An arginine stands out from one of our target's helices, with two acidic side chains of the binder paired against it. The target is a transcriptional regulator family protein from Actinomycetes, possibly just one domain of it, and its partner is an 80-residue minibinder. Every structure and binding effect here is computed, and none is measured in a laboratory.

Here is the target: MHLEGRLADRDSWTADRCSVDRALSVIGTRTAMLVLREAAYGAHRFDEFARRVGVTDAVMAARLRQLTDDGLLRREPYREPGQRTRFEYHLTDMGRDVLPALLALMQWGDRYLTGEDGPPLRVTHMDCGAPVTAKVTCARGHEVPSDEISVRRSPRRVTPDATP

And here is the starting binder, our first working design: SLLEQMSDGEWERVITVAFAHKARINAKAAAGVPFTAQDREDIDFVILILEALVEDLKDFDEDFADKFRRERDQQRRYRQ

Predicted complex (target, then binder):
Amino acid sequence: MHLEGRLADRDSWTADRCSVDRALSVIGTRTAMLVLREAAYGAHRFDEFARRVGVTDAVMAARLRQLTDDGLLRREPYREPGQRTRFEYHLTDMGRDVLPALLALMQWGDRYLTGEDGPPLRVTHMDCGAPVTAKVTCARGHEVPSDEISVRRSPRRVTPDATP
Amino acid sequence: SLLEQMSDGEWERVITVAFAHKARINAKAAAGVPFTAQDREDIDFVILILEALVEDLKDFDEDFADKFRRERDQQRRYRQ
């Protein structure tokens, strides 16, 4: 990545409250990311999350509260006759939008952190059967390696679609 | 408060340590082994974390808040 314009001197500015830092404040724990993975795999109930992620009930309850408060999960109440109200947890659109980052992490882990057993899971496109891969592309569809990425300060906001 | 000063990762770690102490203390009680001074300090820490969990969860999940209140009350009985 190449820091350009006002950002060219890294020592002249602070990266406080950057979007990467903001994302990590929500999903920057092992438990948060594994909850999102299990929700993508169809988990909805507390006991499924606690068992599949492998943490204590207390840690899971605290994480589900945080992810719900931060808007990545929504809870739906349900009640059986004679029972207290219980909850199911479902990904929101915001929560689902983390899944490309989760797939990129899995791809990296499969490449560098698996032994001779290889990747434990096959992830394929349902239609064509080809392996799913996470890649960085520009708005014109080019695959962009990191040494071809320019980073500049955002300009002042302009009216969308106002350009000729 | 204690929760306002910790990151989510720190909170998970503190819960994990407190619950390891809770399991050890409960096993000693079940075996009839007397508590040491260190055990009493560990019990006080467990109570503190259970109280924080109750505050964290009381408006989110009543069943878990109630569970942790009962566990706190058991630890308080050990402190007698």
């Amino acid at each position: 990545m190449h820091l350009e314009g006002r950002l060219a001197d890294r020592d002249s500015w602070t990266a406080d409250r950057c979007s990467v830092d903001r994302a990590l404040s929500v999903i920057g724990t092992r438990t948060a990311m594994l909850v999102l993975r299990e929700a993508a795999y169809g988990a909805h109930r507390f006991d499924e999350f606690a068992r599949r992620v492998g943490v204590t009930d207390a840690v899971m309850a605290a994480r589900l509260r945080q992810l719900t408060d931060d808007g990545l999960l929504r809870r739906e109440p349900y009640r059986e006759p004679g029972q207290r109200t219980r909850f199911e947890y479902h990904l929101t659109d915001m929560g689902r939008d983390v899944l490309p980052a989760l797939l990129a992490l899995m791809q990296w882990g499969d490449r560098y952190l698996t032994g001779e057993d290889g990747p434990p899971l096959r992830v394929t496109h349902m239609d064509c059967g080809a392996p799913v891969t996470a890649k960085v592309t520009c708005a014109r569809g080019h695959e962009v390696p990191s040494d071809e990425i320019s980073v500049r300060r955002s300009p002042r906001r302009v009216t969308p679609d106002a350009t000729p | 408060s204690l929760l306002e000063q910790m990151s989510d990762g720190e909170w998970e770690r503190v819960i994990t340590v407190a619950f390891a102490h809770k399991a050890r203390i409960n096993a000693k009680a079940a075996a009839g082994v007397p508590f040491t001074a260190q055990d009493r300090e560990d019990i006080d820490f467990v109570i503190l974390i259970l109280e924080a969990l109750v505050e964290d969860l009381k408006d989110f999940d009543e069943d878990f808040a109630d569970k942790f209140r009962r566990e706190r009350d058991q630890q308080r009985r050990y402190r007698q």

That arginine is the target's Arg63, and its partners are Asp8 and Glu12 on the binder's first helix. Every change we look at is made in the binder.

## Valine at 12

We begin with glutamate 12 to valine. Besides pairing with Arg63, the glutamate hydrogen-bonds to target Thr31 and rests against Val59. The valine form is predicted to grip the target far less tightly. It finds no reliable placement, probably because valine can make neither polar interaction.

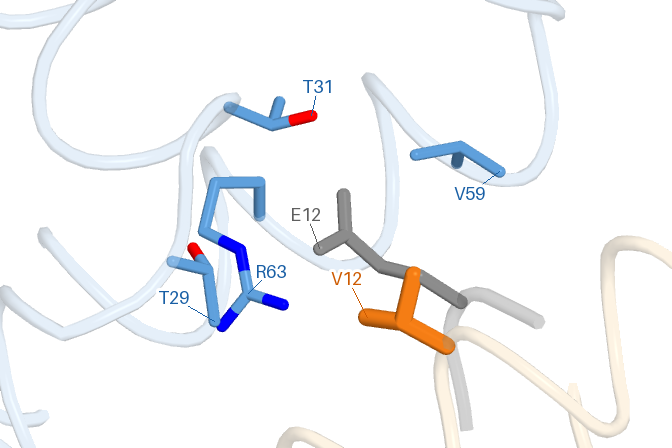
Glutamate 12 to valine, with the old side chain gray, the new one orange, and target Thr31, Val59 and Arg63 blue. Dashes in these pictures mark polar contacts in a single prediction; the text goes by what most predictions agree on, which may be fewer bonds.

## Tyrosine at 12

Now take glutamate 12 to tyrosine, with the same contacts at stake. As a result, much predicted affinity is lost, and the binder's position is uncertain. Tyrosine can hydrogen-bond, but that apparently cannot replace a compact negative charge.

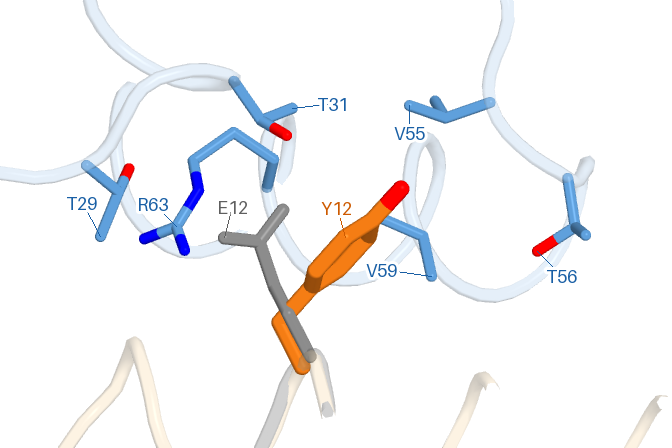
Glutamate 12 to tyrosine, overlaid on the earlier pose near target Thr31, Val59 and Arg63.

## Aspartate at 60

Next comes phenylalanine 60 to aspartate. This loop residue nestles among target Leu64, Arg65, Thr68, Arg75 and Tyr89, with a backbone hydrogen bond to Arg75. The prediction classes this mutant as strongly affinity-reducing. No convincing complex emerges. Despite its arginines, this patch seems to need a broad nonpolar surface.

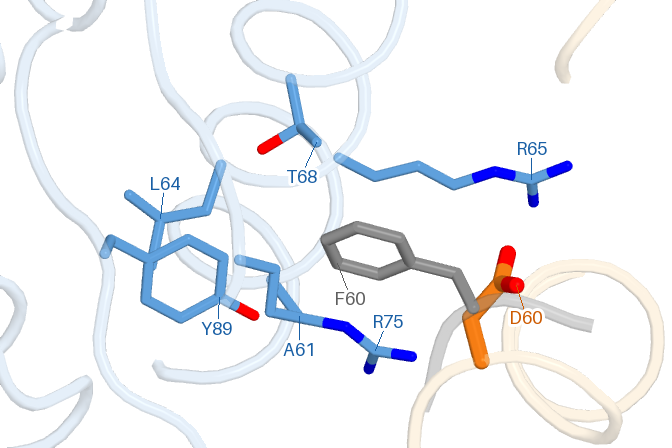
Phenylalanine 60 to aspartate, among target Leu64, Arg65, Thr68, Arg75 and Tyr89.

## Arginine at 12

What about glutamate 12 to arginine, reversing the charge beside target Thr31, Val59 and Arg63? The arginine form is expected to hold on far less tightly. It has no dependable pose, plausibly because Arg63 repels it.

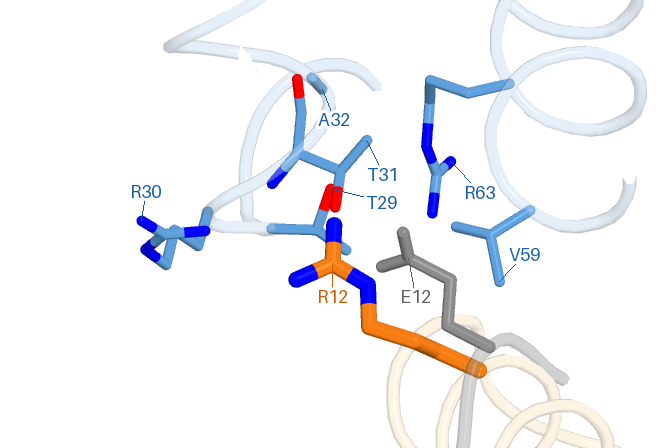
Glutamate 12 to arginine, overlaid on the earlier pose near target Arg30, Thr31 and Arg63.

## Histidine at 64

On the third helix we have phenylalanine 64 to histidine. The old ring touches target Phe46, Asp57 and Ala61. With this change, predicted affinity is gained, and we have a new working design. Histidine keeps Phe46 and Ala61, while binder Asp56 adds a backbone hydrogen bond to target Arg65. A smaller, more polar ring may suit a spot so near an aspartate.

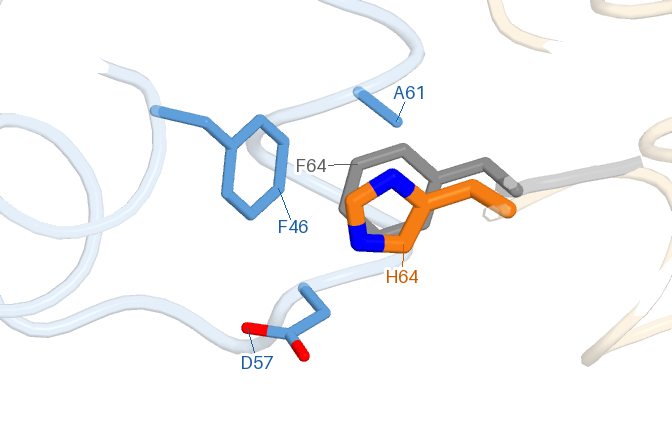
Phenylalanine 64 to histidine, beside target Phe46, Asp57 and Ala61.

## Tryptophan at 53

On the second helix, consider leucine 53 to tryptophan. The leucine only grazes target Ala58 and Ala62. This mutant is computed to be strongly affinity-reducing. It cannot be placed with confidence, perhaps because the double ring needs more room than there is.

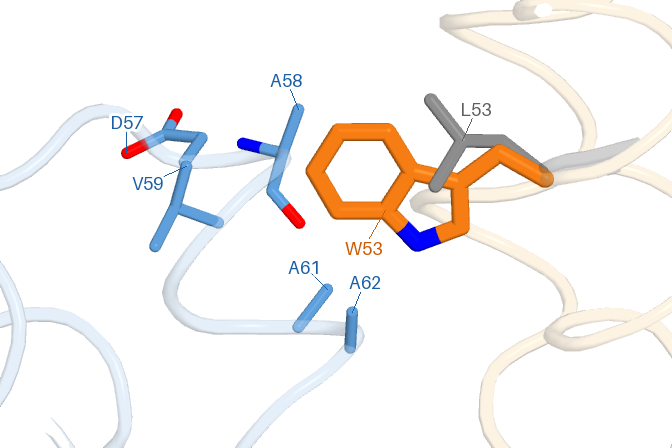
Leucine 53 to tryptophan, overlaid on the earlier pose near target Ala58 and Ala62.

## Leucine at 67

Lysine 67 to leucine replaces a third-helix residue that forms a salt bridge with target Asp57. The leucine form has a far weaker predicted grip. No clear binding arrangement remains, which suggests that the charge pair helps locate this helix.

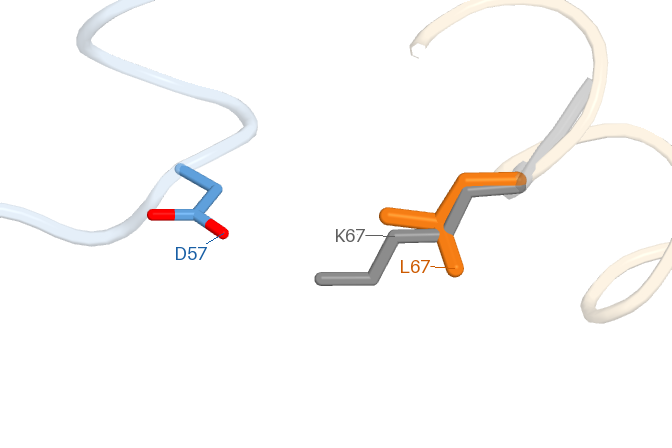
Lysine 67 to leucine, overlaid on the earlier pose beside target Asp57.

## Phenylalanine at 53

Leucine 53 to phenylalanine returns us to that light contact with target Ala58 and Ala62. The result is a large loss of modelled affinity. The ring does settle against both alanines, and binder Asp8 and Trp11 pick up contacts. But Asp8 loses its backbone hydrogen bond to target Arg63 and its packing against Gln66, and binder Asp56 loses its salt bridge to target Arg65. As with tryptophan, bulk here seems to disturb the wider fit.

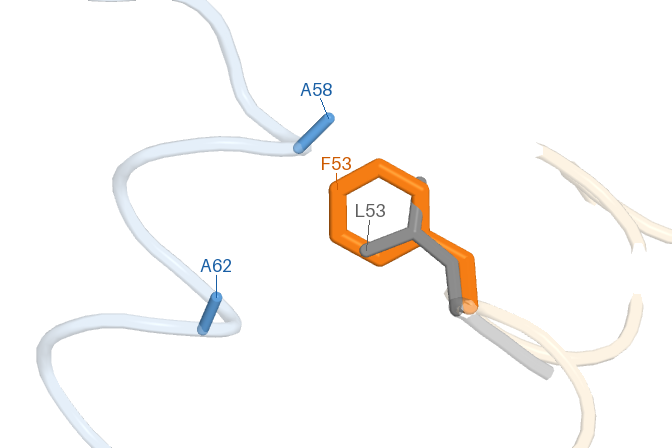
Leucine 53 to phenylalanine, facing target Ala58 and Ala62.

## Asparagine at 61

Aspartate 61 to asparagine alters a loop residue that just brushes target Phe46, Ala61 and Tyr89. Its predicted class is strongly affinity-reducing, with no trustworthy pose. Those faint contacts don't explain so large an effect.

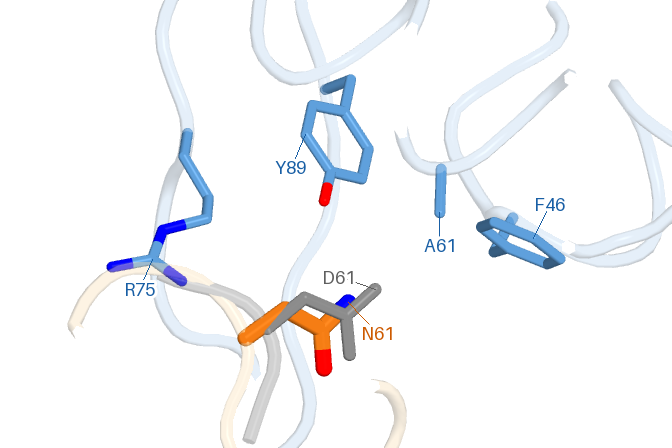
Aspartate 61 to asparagine, overlaid on the earlier pose near target Phe46, Ala61 and Tyr89.

## Proline at 8

Now aspartate 8 to proline. The aspartate has a salt bridge and a backbone hydrogen bond to target Arg63, packs and hydrogen-bonds with Gln66, and lies near Asp70. The proline form is predicted to grip more tightly, and becomes the working design. It keeps the backbone bond, and binder Trp11 now leans on target Ala62 and Arg63. Removing repulsion from Asp70 may outweigh the lost salt bridge, and proline is often comfortable near the start of a helix.

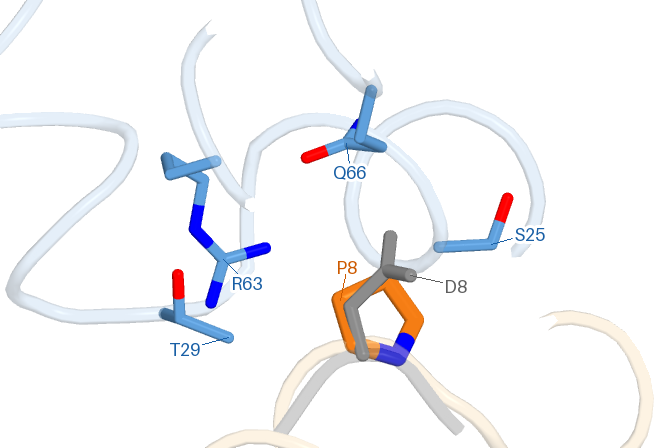
Aspartate 8 to proline, with target Ser25, Thr29, Arg63 and Gln66.

## Lysine at 59

In the loop, aspartate 59 to lysine swaps a residue that scarcely reaches target Arg75. As a result, computed affinity is lost. The lysine makes no lasting target contact, although binder Glu4 gains a salt bridge to target Arg65. Positive charge may be unwelcome near this arginine-rich surface.

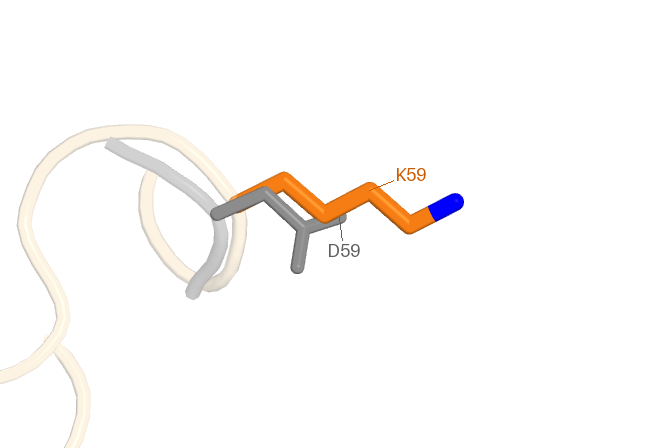
Aspartate 59 to lysine, with no target residue close enough to draw.

## Serine at 11

Tryptophan 11 to serine removes the first-helix ring lying against target Ala62 and Arg63. The prediction classes this mutant as affinity-enhancing, so we carry it forward. Serine hardly meets Arg63, and binder Glu4 pairs with target Arg65. That same bridge appears in the unfavorable Lys59 design, so the contacts alone don't explain the gain.

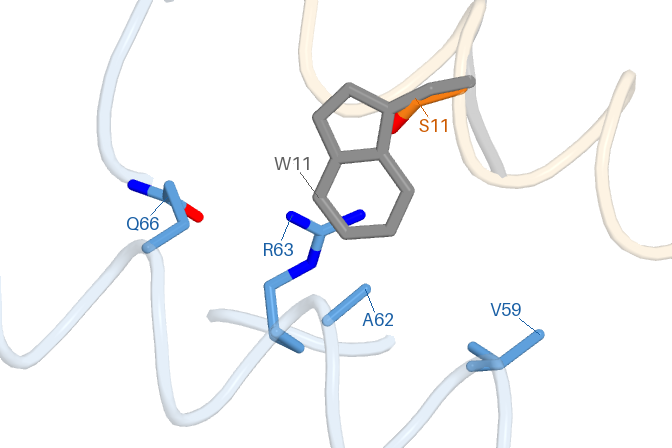
Tryptophan 11 to serine, near target Val59, Ala62, Arg63 and Gln66.

## Histidine at 12

In this working design, take glutamate 12 to histidine. The glutamate still engages target Thr31, Val59 and Arg63. The histidine form is expected to grip less tightly. It keeps only Val59, though binder Pro8 and Ser11 add contacts with Arg63. Again, the missing carboxylate is the likely cost.

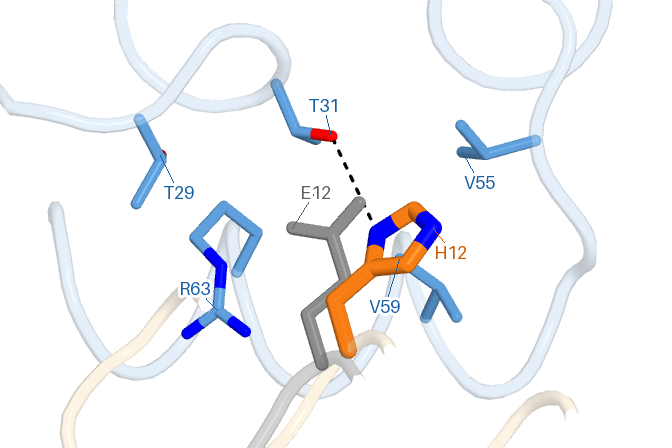
Glutamate 12 to histidine, beside target Thr31, Val59 and Arg63.

## Leucine at 68

Phenylalanine 68 to leucine replaces a third-helix ring resting on target Ala58. With this change, a great deal of predicted affinity is lost. Leucine makes no stable target contact, presumably for lack of reach. Binder Pro8 also slips off target Gln66, and binder His64 off Asp57, both contacts that the working design makes.

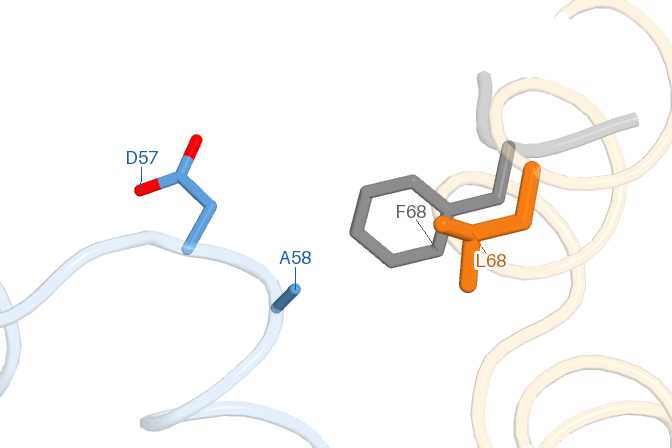
Phenylalanine 68 to leucine, near target Asp57 and Ala58.

## Tyrosine at 68

Phenylalanine 68 to tyrosine adds a hydroxyl to the same ring on target Ala58. This mutant is modelled as affinity-reducing, though less so than leucine. Tyrosine keeps the packing and hydrogen-bonds to the Ala58 backbone, yet the same Pro8 and His64 contacts disappear. Accommodating the hydroxyl may shift the binder.

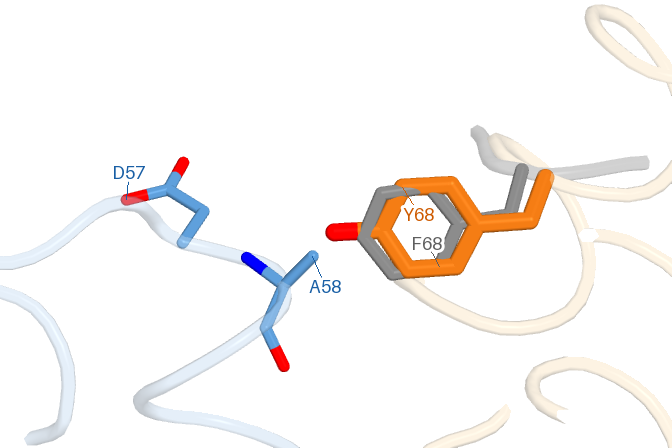
Phenylalanine 68 to tyrosine, near target Asp57 and Ala58.

## The interface as a whole

Our best design combines phenylalanine 64 to histidine, aspartate 8 to proline and tryptophan 11 to serine. It is predicted to bind far better than the start, with a confidently modelled interface.

Here is its sequence: SLLEQMSPGESERVITVAFAHKARINAKAAAGVPFTAQDREDIDFVILILEALVEDLKDFDEDHADKFRRERDQQRRYRQ

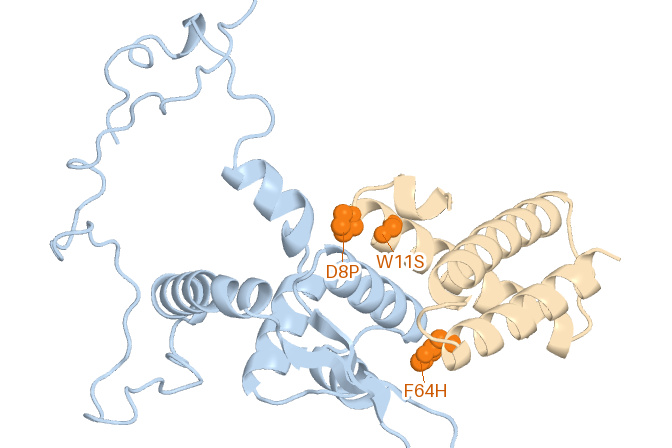
The final complex, with the target pale blue, the binder pale orange and the changed side chains as orange spheres.

So what does this target want? The predictions favor a nonpolar center, with binder Ile15, Phe19, Leu57 and Phe68 covering target Ala58, Val59 and Ala61, and binder Phe60 lying by target Leu64 and Tyr89. Around it they favor matched charges: binder Glu12 with target Arg63, Lys67 with target Asp57, and acidic side chains facing target Arg65, Arg84 and Arg86.

On the binder, they prefer histidine at 64, proline at 8 and a small serine at 11, with aspartates kept at 59 and 61. They disfavor aromatic bulk at 53, giving up the charge pairs at 12 or 67, an acid at 60, and either a shorter side chain or an added hydroxyl at 68.